# Designing a minibinder for dynein light chain

Our target is dynein light chain.

Target sequence: MCDRKAVIKNADMSEEMQQEMQQDSVECATQALEKYNIEKDIAAHIKKEFDKKYNPTWHCIVGRNFGSYVTHETKHFIYFYLGQVAILLFKSG

Starting binder sequence: PKRVKARVIYDDGEYIVSLHELRRGKSLFAISDSREDLEEILKQMKRAAEEIVGEEVELEVEEEHQ

Predicted starting complex, target first:
Amino acid sequence: MCDRKAVIKNADMSEEMQQEMQQDSVECATQALEKYNIEKDIAAHIKKEFDKKYNPTWHCIVGRNFGSYVTHETKHFIYFYLGQVAILLFKSG
Amino acid sequence: PKRVKARVIYDDGEYIVSLHELRRGKSLFAISDSREDLEEILKQMKRAAEEIVGEEVELEVEEEHQ
């Protein structure tokens, strides 16, 4: 039994949808971590769920110690930790 | 030159760098665990912002610690 703490490091989401999208991000990631052990499978799950609910095209990176440099669509971005796992989720394209 | 805010947050060993709401619905984001990389990241973001905005950009860097 693992109670993973969510810590939002940076979010750029619309005011109207900020609570819903942030909650969905954390909930979706929590479910993915319970189901999958491999970071790419976790990332694929989250990306697919966001493409379905919020339209393509989302990108997701899951890891513990990674650098990043991305251009993203304004108001469609979140970077957060769930326990020791970092999750970068954003729309681009 | 157009002034653009560059937000730099240091939190638990990470530098988080973002430029929000540039133009055409675009924003820039980077993370690094190296202060030494920060200067290069900011130079790259200035150039990318100039391409997105279409004119010379001056970054106003705002550092925050968590």

Every structure and binding outcome here is a computational prediction, and none has been measured.

## Trial 1: H20R/G25Y/A48L

We begin with H20R/G25Y/A48L, which scores below the starting design. In the original binder, loop residue His20 hydrogen-bonds to the target's Asp12, Gly25 makes backbone hydrogen bonds with the target's Thr74, and helix residue Ala48 grazes the target's Tyr69. The mutant cannot be placed reliably on the target. Perhaps the loop needs glycine's small size and flexibility, but three mutations share the blame. The start remains our working design.

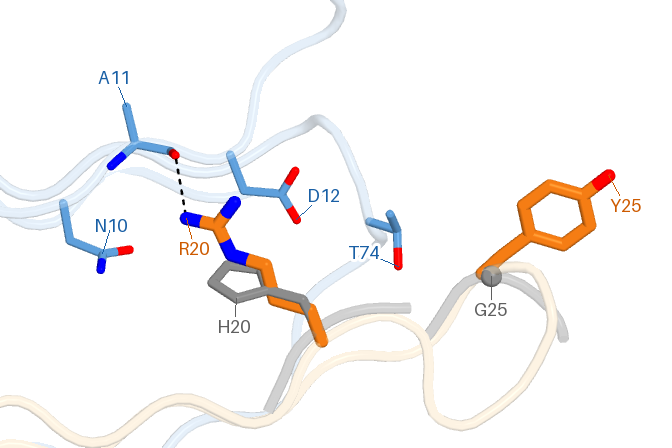
G25Y and H20R near the target's Asn10, Ala11, Asp12 and Thr74, with old side chains gray, new ones orange and target residues blue. Only one of the repeated predictions is pictured each time, with dashes for its possible hydrogen bonds; some don't hold up in repeat predictions, and the text doesn't count them.

## Trial 2: I16M

I16M, on the binder's second strand, brings a predicted gain. Isoleucine lies against the target's Asn10 and Tyr79, while methionine keeps Tyr79 and trades Asn10 for Lys9. Its longer, unbranched side chain may fit better along the lysine's hydrocarbon stem. Met16 joins the working design.

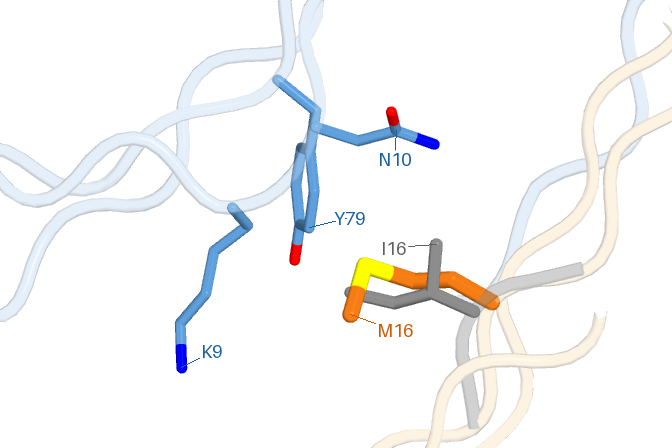
I16M beside the target's Lys9, Asn10 and Tyr79.

## Trial 3: R7H/E21S/M45W

R7H/E21S/M45W scores far below the working design. His7, on the first strand, loses arginine's faint contact with the target's Asn10, and loop residue Ser21 cannot make glutamate's salt bridge to the target's Lys75. In the helix, Trp45 still packs and hydrogen-bonds with the target's Tyr69, but neighboring Gln44 loses its hydrogen bond there. The bulky indole may be shifting the helix, though it is not tested alone. We keep none of them.

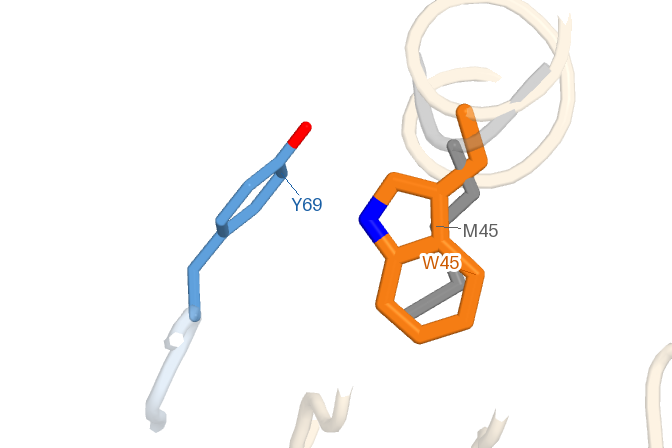
M45W with the target's Tyr69.

## Trial 4: Q44L

Next, Q44L on its own gives a predicted loss. Leucine, like glutamine, packs against the target's Tyr69 and hydrogen-bonds to it through the helix backbone. The contacts therefore leave this result unexplained, and Gln44 stays.

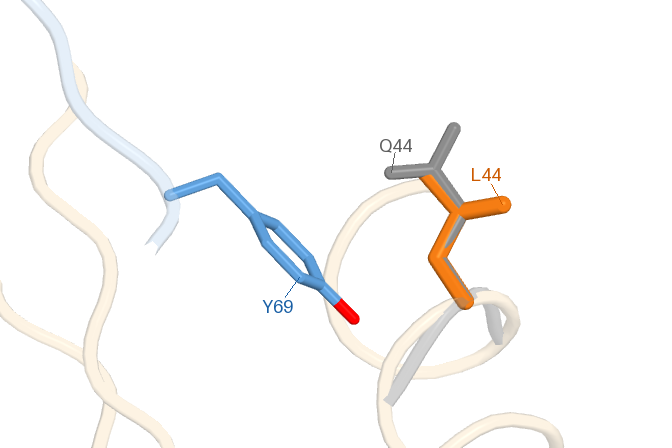
Q44L with the target's Tyr69.

## Trial 5: E14P/M45L/A48E

With E14P/M45L/A48E, the design again scores below the working design. On the binder's second strand, Glu14 packs against the target's Tyr79 and Tyr81 and hydrogen-bonds to both. Proline has no carboxylate to offer their hydroxyls and only brushes Tyr81, a plausible source of the loss. Leu45 preserves methionine's contacts with the target's Tyr69, and Glu48 stays at the fringe. The set is dropped.

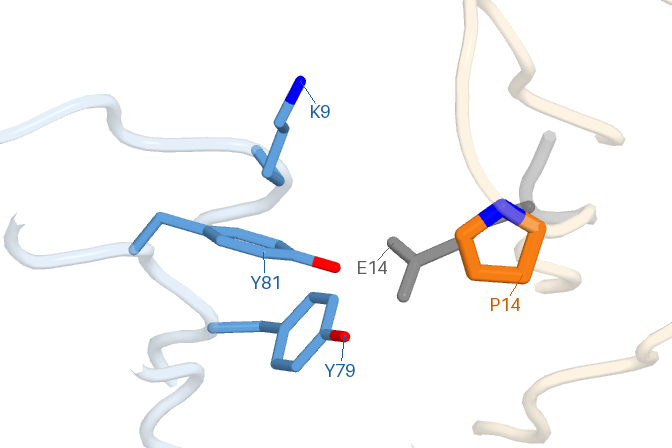
E14P near the target's Lys9, Tyr79 and Tyr81.

## Trial 6: E21Q

E21Q scores about level with the working design. Removing this loop residue's charge ends its salt bridge to the target's Lys75, and glutamine rests against the target's Thr74 instead. The bridge looks dispensable, as exposed ones often are, so it probably does not explain trial 3. With nothing gained, we keep Glu21.

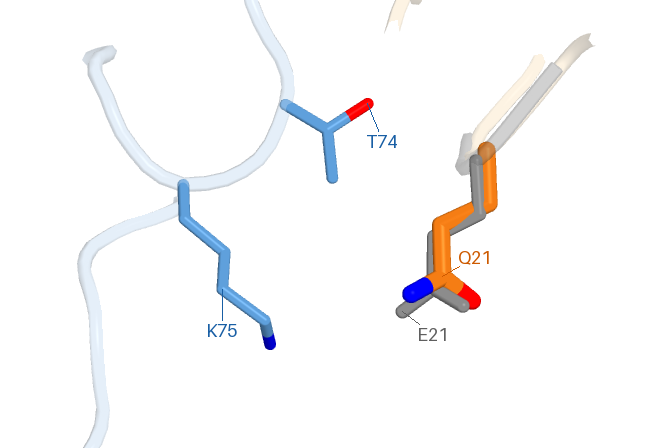
E21Q beside the target's Thr74 and Lys75.

## Trial 7: S18D

For S18D, the prediction is essentially unchanged. Serine, on the second strand, hardly reaches the target's Asn10, whereas aspartate hydrogen-bonds to it. The new bond may only repay the cost of drawing a charged group away from water. Ser18 remains for now.

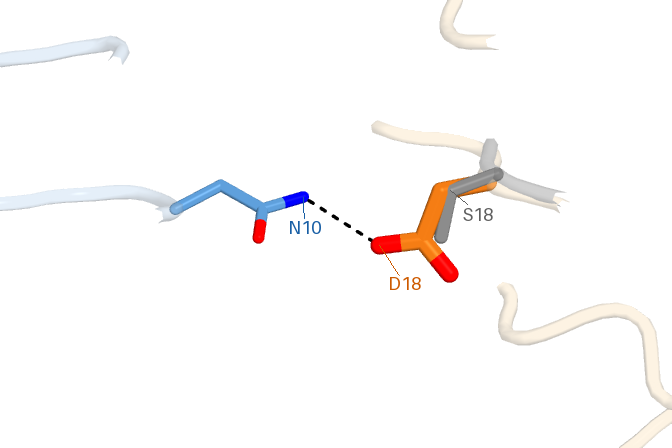
S18D with the target's Asn10.

## Trial 8: M16K/S18N/S27T

M16K/S18N/S27T produces a large predicted loss, with no dependable placement on the target. Lys16 would bring a positive charge to where methionine packs on the target's Lys9, and Asn18 lengthens a side chain near the target's Asn10. Thr27 adds a branch on the third strand, where serine pairs its backbone with the target's His72 and hydrogen-bonds to its Thr74. Repulsion or crowding could be responsible, and we discard all three.

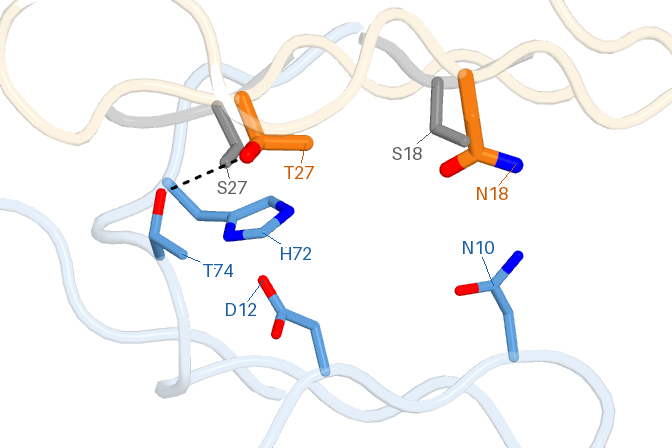
S27T and S18N near the target's Asn10, Asp12, His72 and Thr74.

## Trial 9: D11E/I31V/M45I

The conservative set D11E/I31V/M45I scores below the working design. On the first strand, Glu11 gives up aspartate's salt bridge to the target's Lys9, although the binder's Asp12 takes it over. On the third, Val31 still pairs with the target's Ser68 and touches its Tyr79, but loses a further hydrogen bond to Ser68. Ile45 keeps methionine's contacts with the target's Tyr69. Small losses may be adding up, and the working design stands.

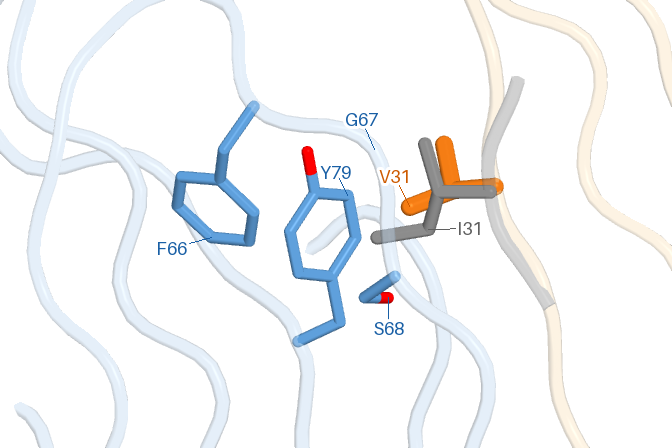
I31V among the target's Phe66, Gly67, Ser68 and Tyr79.

## Trial 10: H20Y/G25L/A30T

A large predicted loss follows H20Y/G25L/A30T, and the binder finds no convincing position. Larger side chains replace His20 beside the target's Asp12, Gly25 beside its Thr74, and third-strand Ala30 against its Tyr69. As in trial 1, suspicion falls on the glycine, but His20 changes both times too. Nothing carries forward.

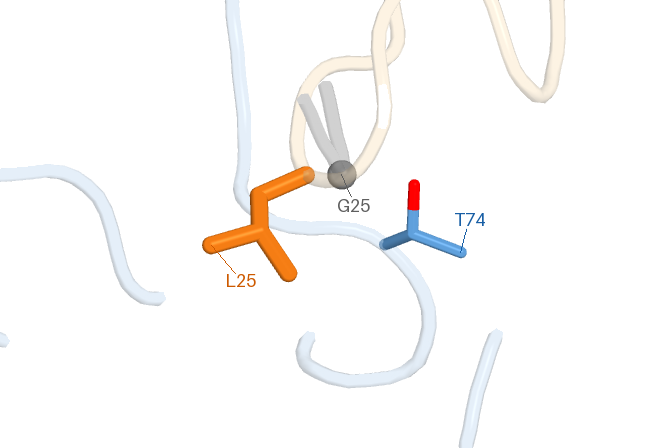
G25L beside the target's Thr74.

## Trial 11: K26H

K26H alone scores far below the working design. At the start of the third strand, lysine packs on the target's Thr71 and hydrogen-bonds through its backbone to the target's Thr74. Histidine keeps the packing but loses the bond. Its ring may disturb the local backbone, though the contacts hardly account for so large a drop. Lys26 stays.

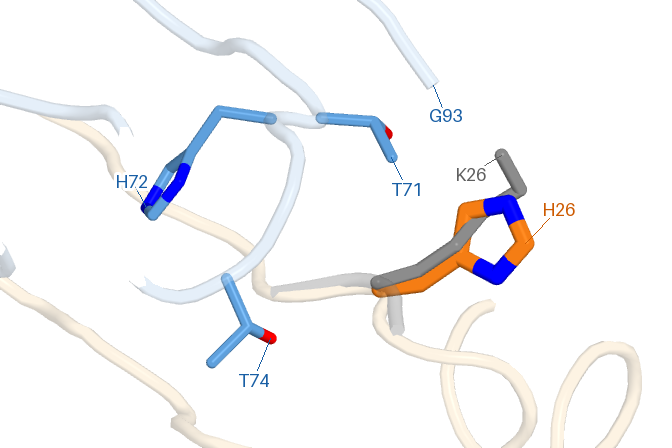
K26H with the target's Thr71, His72, Thr74 and Gly93.

## Trial 12: S27Y

One residue along, S27Y gives a large predicted loss. Serine fits against the target's His72 and hydrogen-bonds to its Thr74, but with tyrosine no credible complex emerges. This site probably has little room to spare, which would also fit the threonine result in trial 8. We retain Ser27.

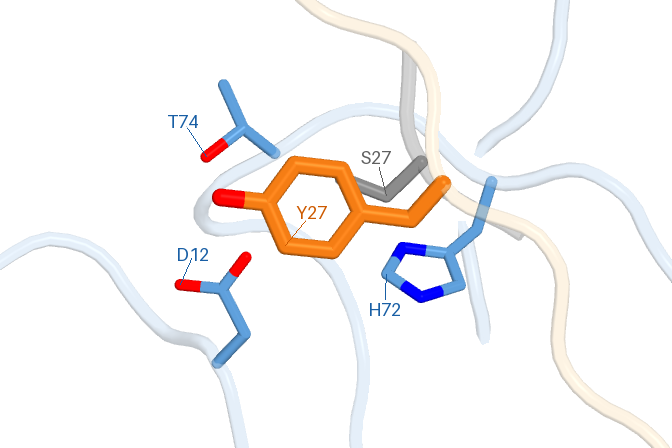
S27Y near the target's Asp12, His72 and Thr74.

## Trial 13: D11E/E14L/H20F

D11E/E14L/H20F lands far below the working design. This time Glu11 keeps the salt bridge to the target's Lys9. Leu14, however, loses glutamate's hydrogen bonds to the target's Tyr79 and Tyr81, and Phe20 touches the target's Asp12 without histidine's hydrogen bond. Both put nonpolar groups where polar partners were, a likely cost that we cannot divide between them. The set is rejected.

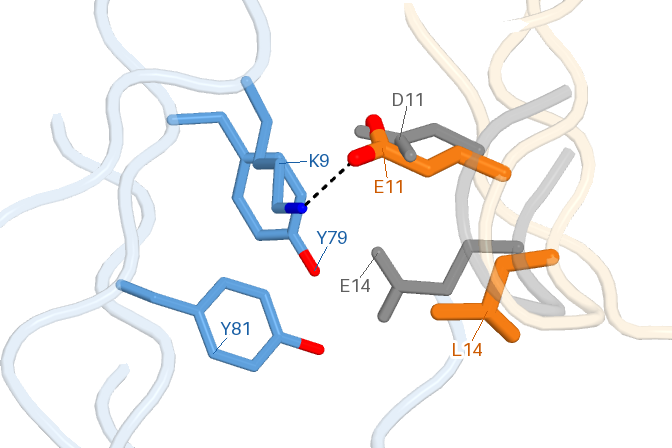
E14L and D11E beside the target's Lys9, Tyr79 and Tyr81.

## Trial 14: H20N/A30M/I31Y

For H20N/A30M/I31Y, we see another large predicted loss. Asn20 loses histidine's hydrogen bond to the target's Asp12, while Met30 packs on the target's Tyr69 as alanine does. Tyr31 stays paired with the target's Ser68 and reaches its Phe66 and Gly67, but the binder's Glu14 loses hold of the target's Tyr79. Added bulk on the third strand may be displacing useful contacts, and we leave these mutations behind.

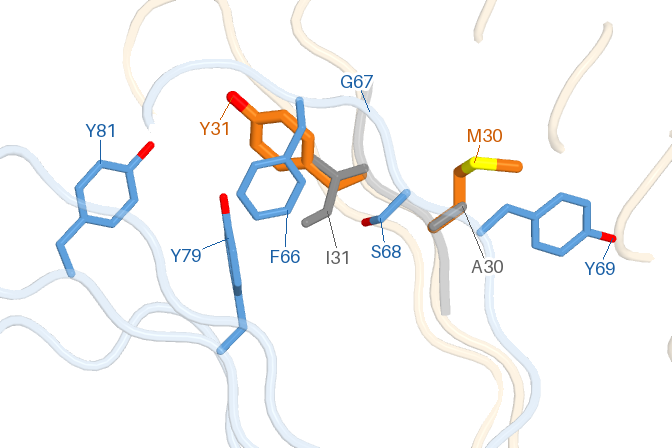
I31Y and A30M with the target's Phe66, Gly67, Ser68, Tyr69, Tyr79 and Tyr81.

## Trial 15: E14P/F29L/I41V

E14P/F29L/I41V scores far below the working design. Mid-way along the binder's third strand, Phe29 sits among the target's Asn10, Val70, Phe77, Tyr79 and Leu88. Leucine keeps the backbone pairing with Val70 but no longer reaches Asn10 or Tyr79, suggesting an underfilled pocket. Pro14 again forfeits the tyrosine hydrogen bonds, and Val41, in the helix, loses a light touch on the target's Tyr69. The causes are entangled, and none of the mutations is kept.

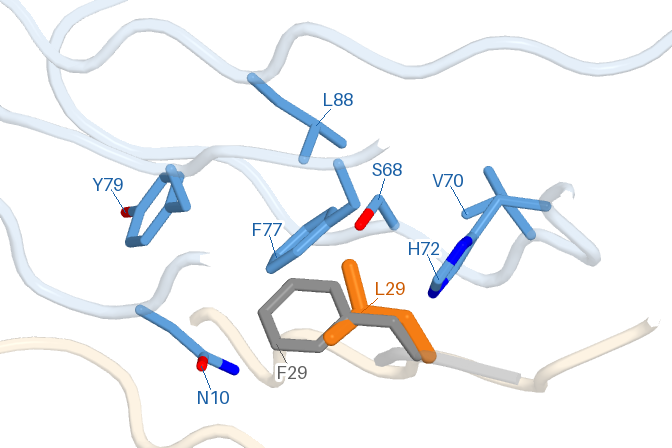
F29L among the target's Asn10, Ser68, Val70, His72, Phe77, Tyr79 and Leu88.

## Trial 16: S18N/A30G/I41L

S18N/A30G/I41L scores above the working design. Asn18 hydrogen-bonds to the target's Asn10 without adding charge. Gly30 gives up alanine's packing on the target's Tyr69, while the binder's Leu41 and Ala48 now press against that ring. Removing a methyl group may let the helix settle closer, though no single mutation can claim the gain. The Glu21 salt bridge and hydrogen bonds from the binder's Lys26 and Ile31 are lost along the way. All three mutations enter the working design.

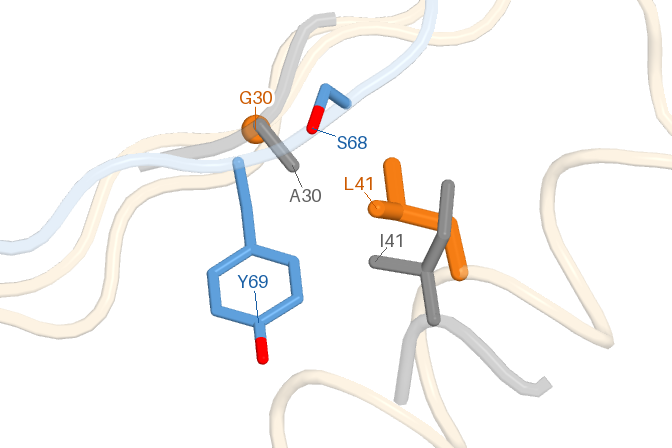
A30G and I41L beside the target's Ser68 and Tyr69.

## Trial 17: S32T

S32T, on the third strand, yields a predicted gain. Serine makes no lasting contact, and threonine only skims the target's Phe66 and Gly67. Elsewhere, the binder's Glu14 now packs on Phe66, Met16 reaches the target's Asn10, and Lys26 regains its bond to the target's Thr74, although Leu41 slips off Tyr69. Threonine favors strand conformations, so it may help indirectly by steadying the sheet. We keep it.

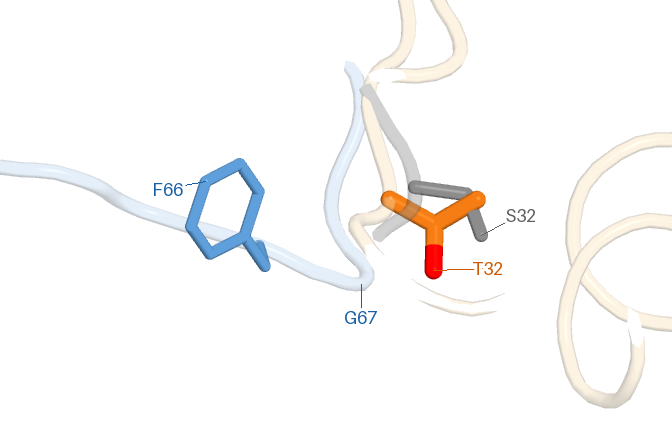
S32T near the target's Phe66 and Gly67.

## What the predictions favor

The best design carries I16M/S18N/A30G/S32T/I41L and scores far above the start, with a confidently predicted interface.

Final binder sequence: PKRVKARVIYDDGEYMVNLHELRRGKSLFGITDSREDLEELLKQMKRAAEEIVGEEVELEVEEEHQ

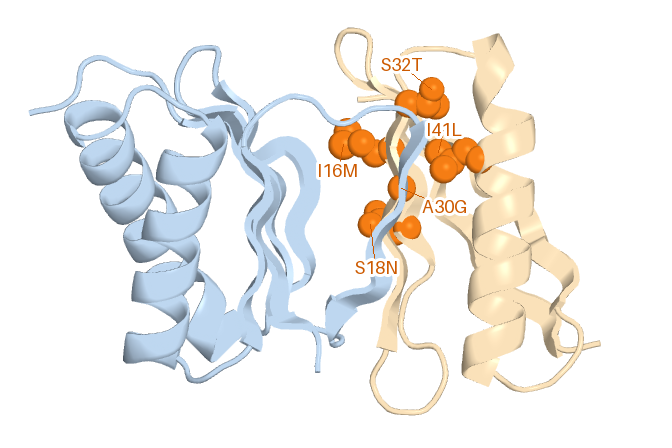
The final complex, with the target pale blue, the binder pale orange, and side chains that differ from the start as orange spheres.

The predictions favor a binder whose residues 25 to 31 pair, backbone to backbone, with the target from Thr74 to Gly67. Along that stretch, keep glycine at 25, lysine at 26 and a small hydroxyl at 27. Position 29 appears to want an aromatic ring to fill the pocket around the target's Val70, Phe77 and Leu88, and 31 a medium hydrophobic side chain such as isoleucine, with threonine following at 32.

Beside this strand, the favored binder offers Asp11 to the target's Lys9, and Glu14 to the target's Tyr79 and Tyr81, with salt bridges to Lys9 and Arg64 as well in the final model. Flexible, nonpolar Met16 and a neutral amide at 18 cover the target's Lys9 and Asn10, while His20 rests on its Asp12. The helix meets the target's Tyr69 through Gln44, Met45 and Ala48, with glycine at 30 apparently leaving room.

The predictions argue against bulk at binder positions 25 and 27, a smaller residue at 29, and nonpolar replacements at 14, although of these only position 27 is tested alone. They also give little reward for the salt bridge at 21 or for a charged hydrogen-bond partner at 18.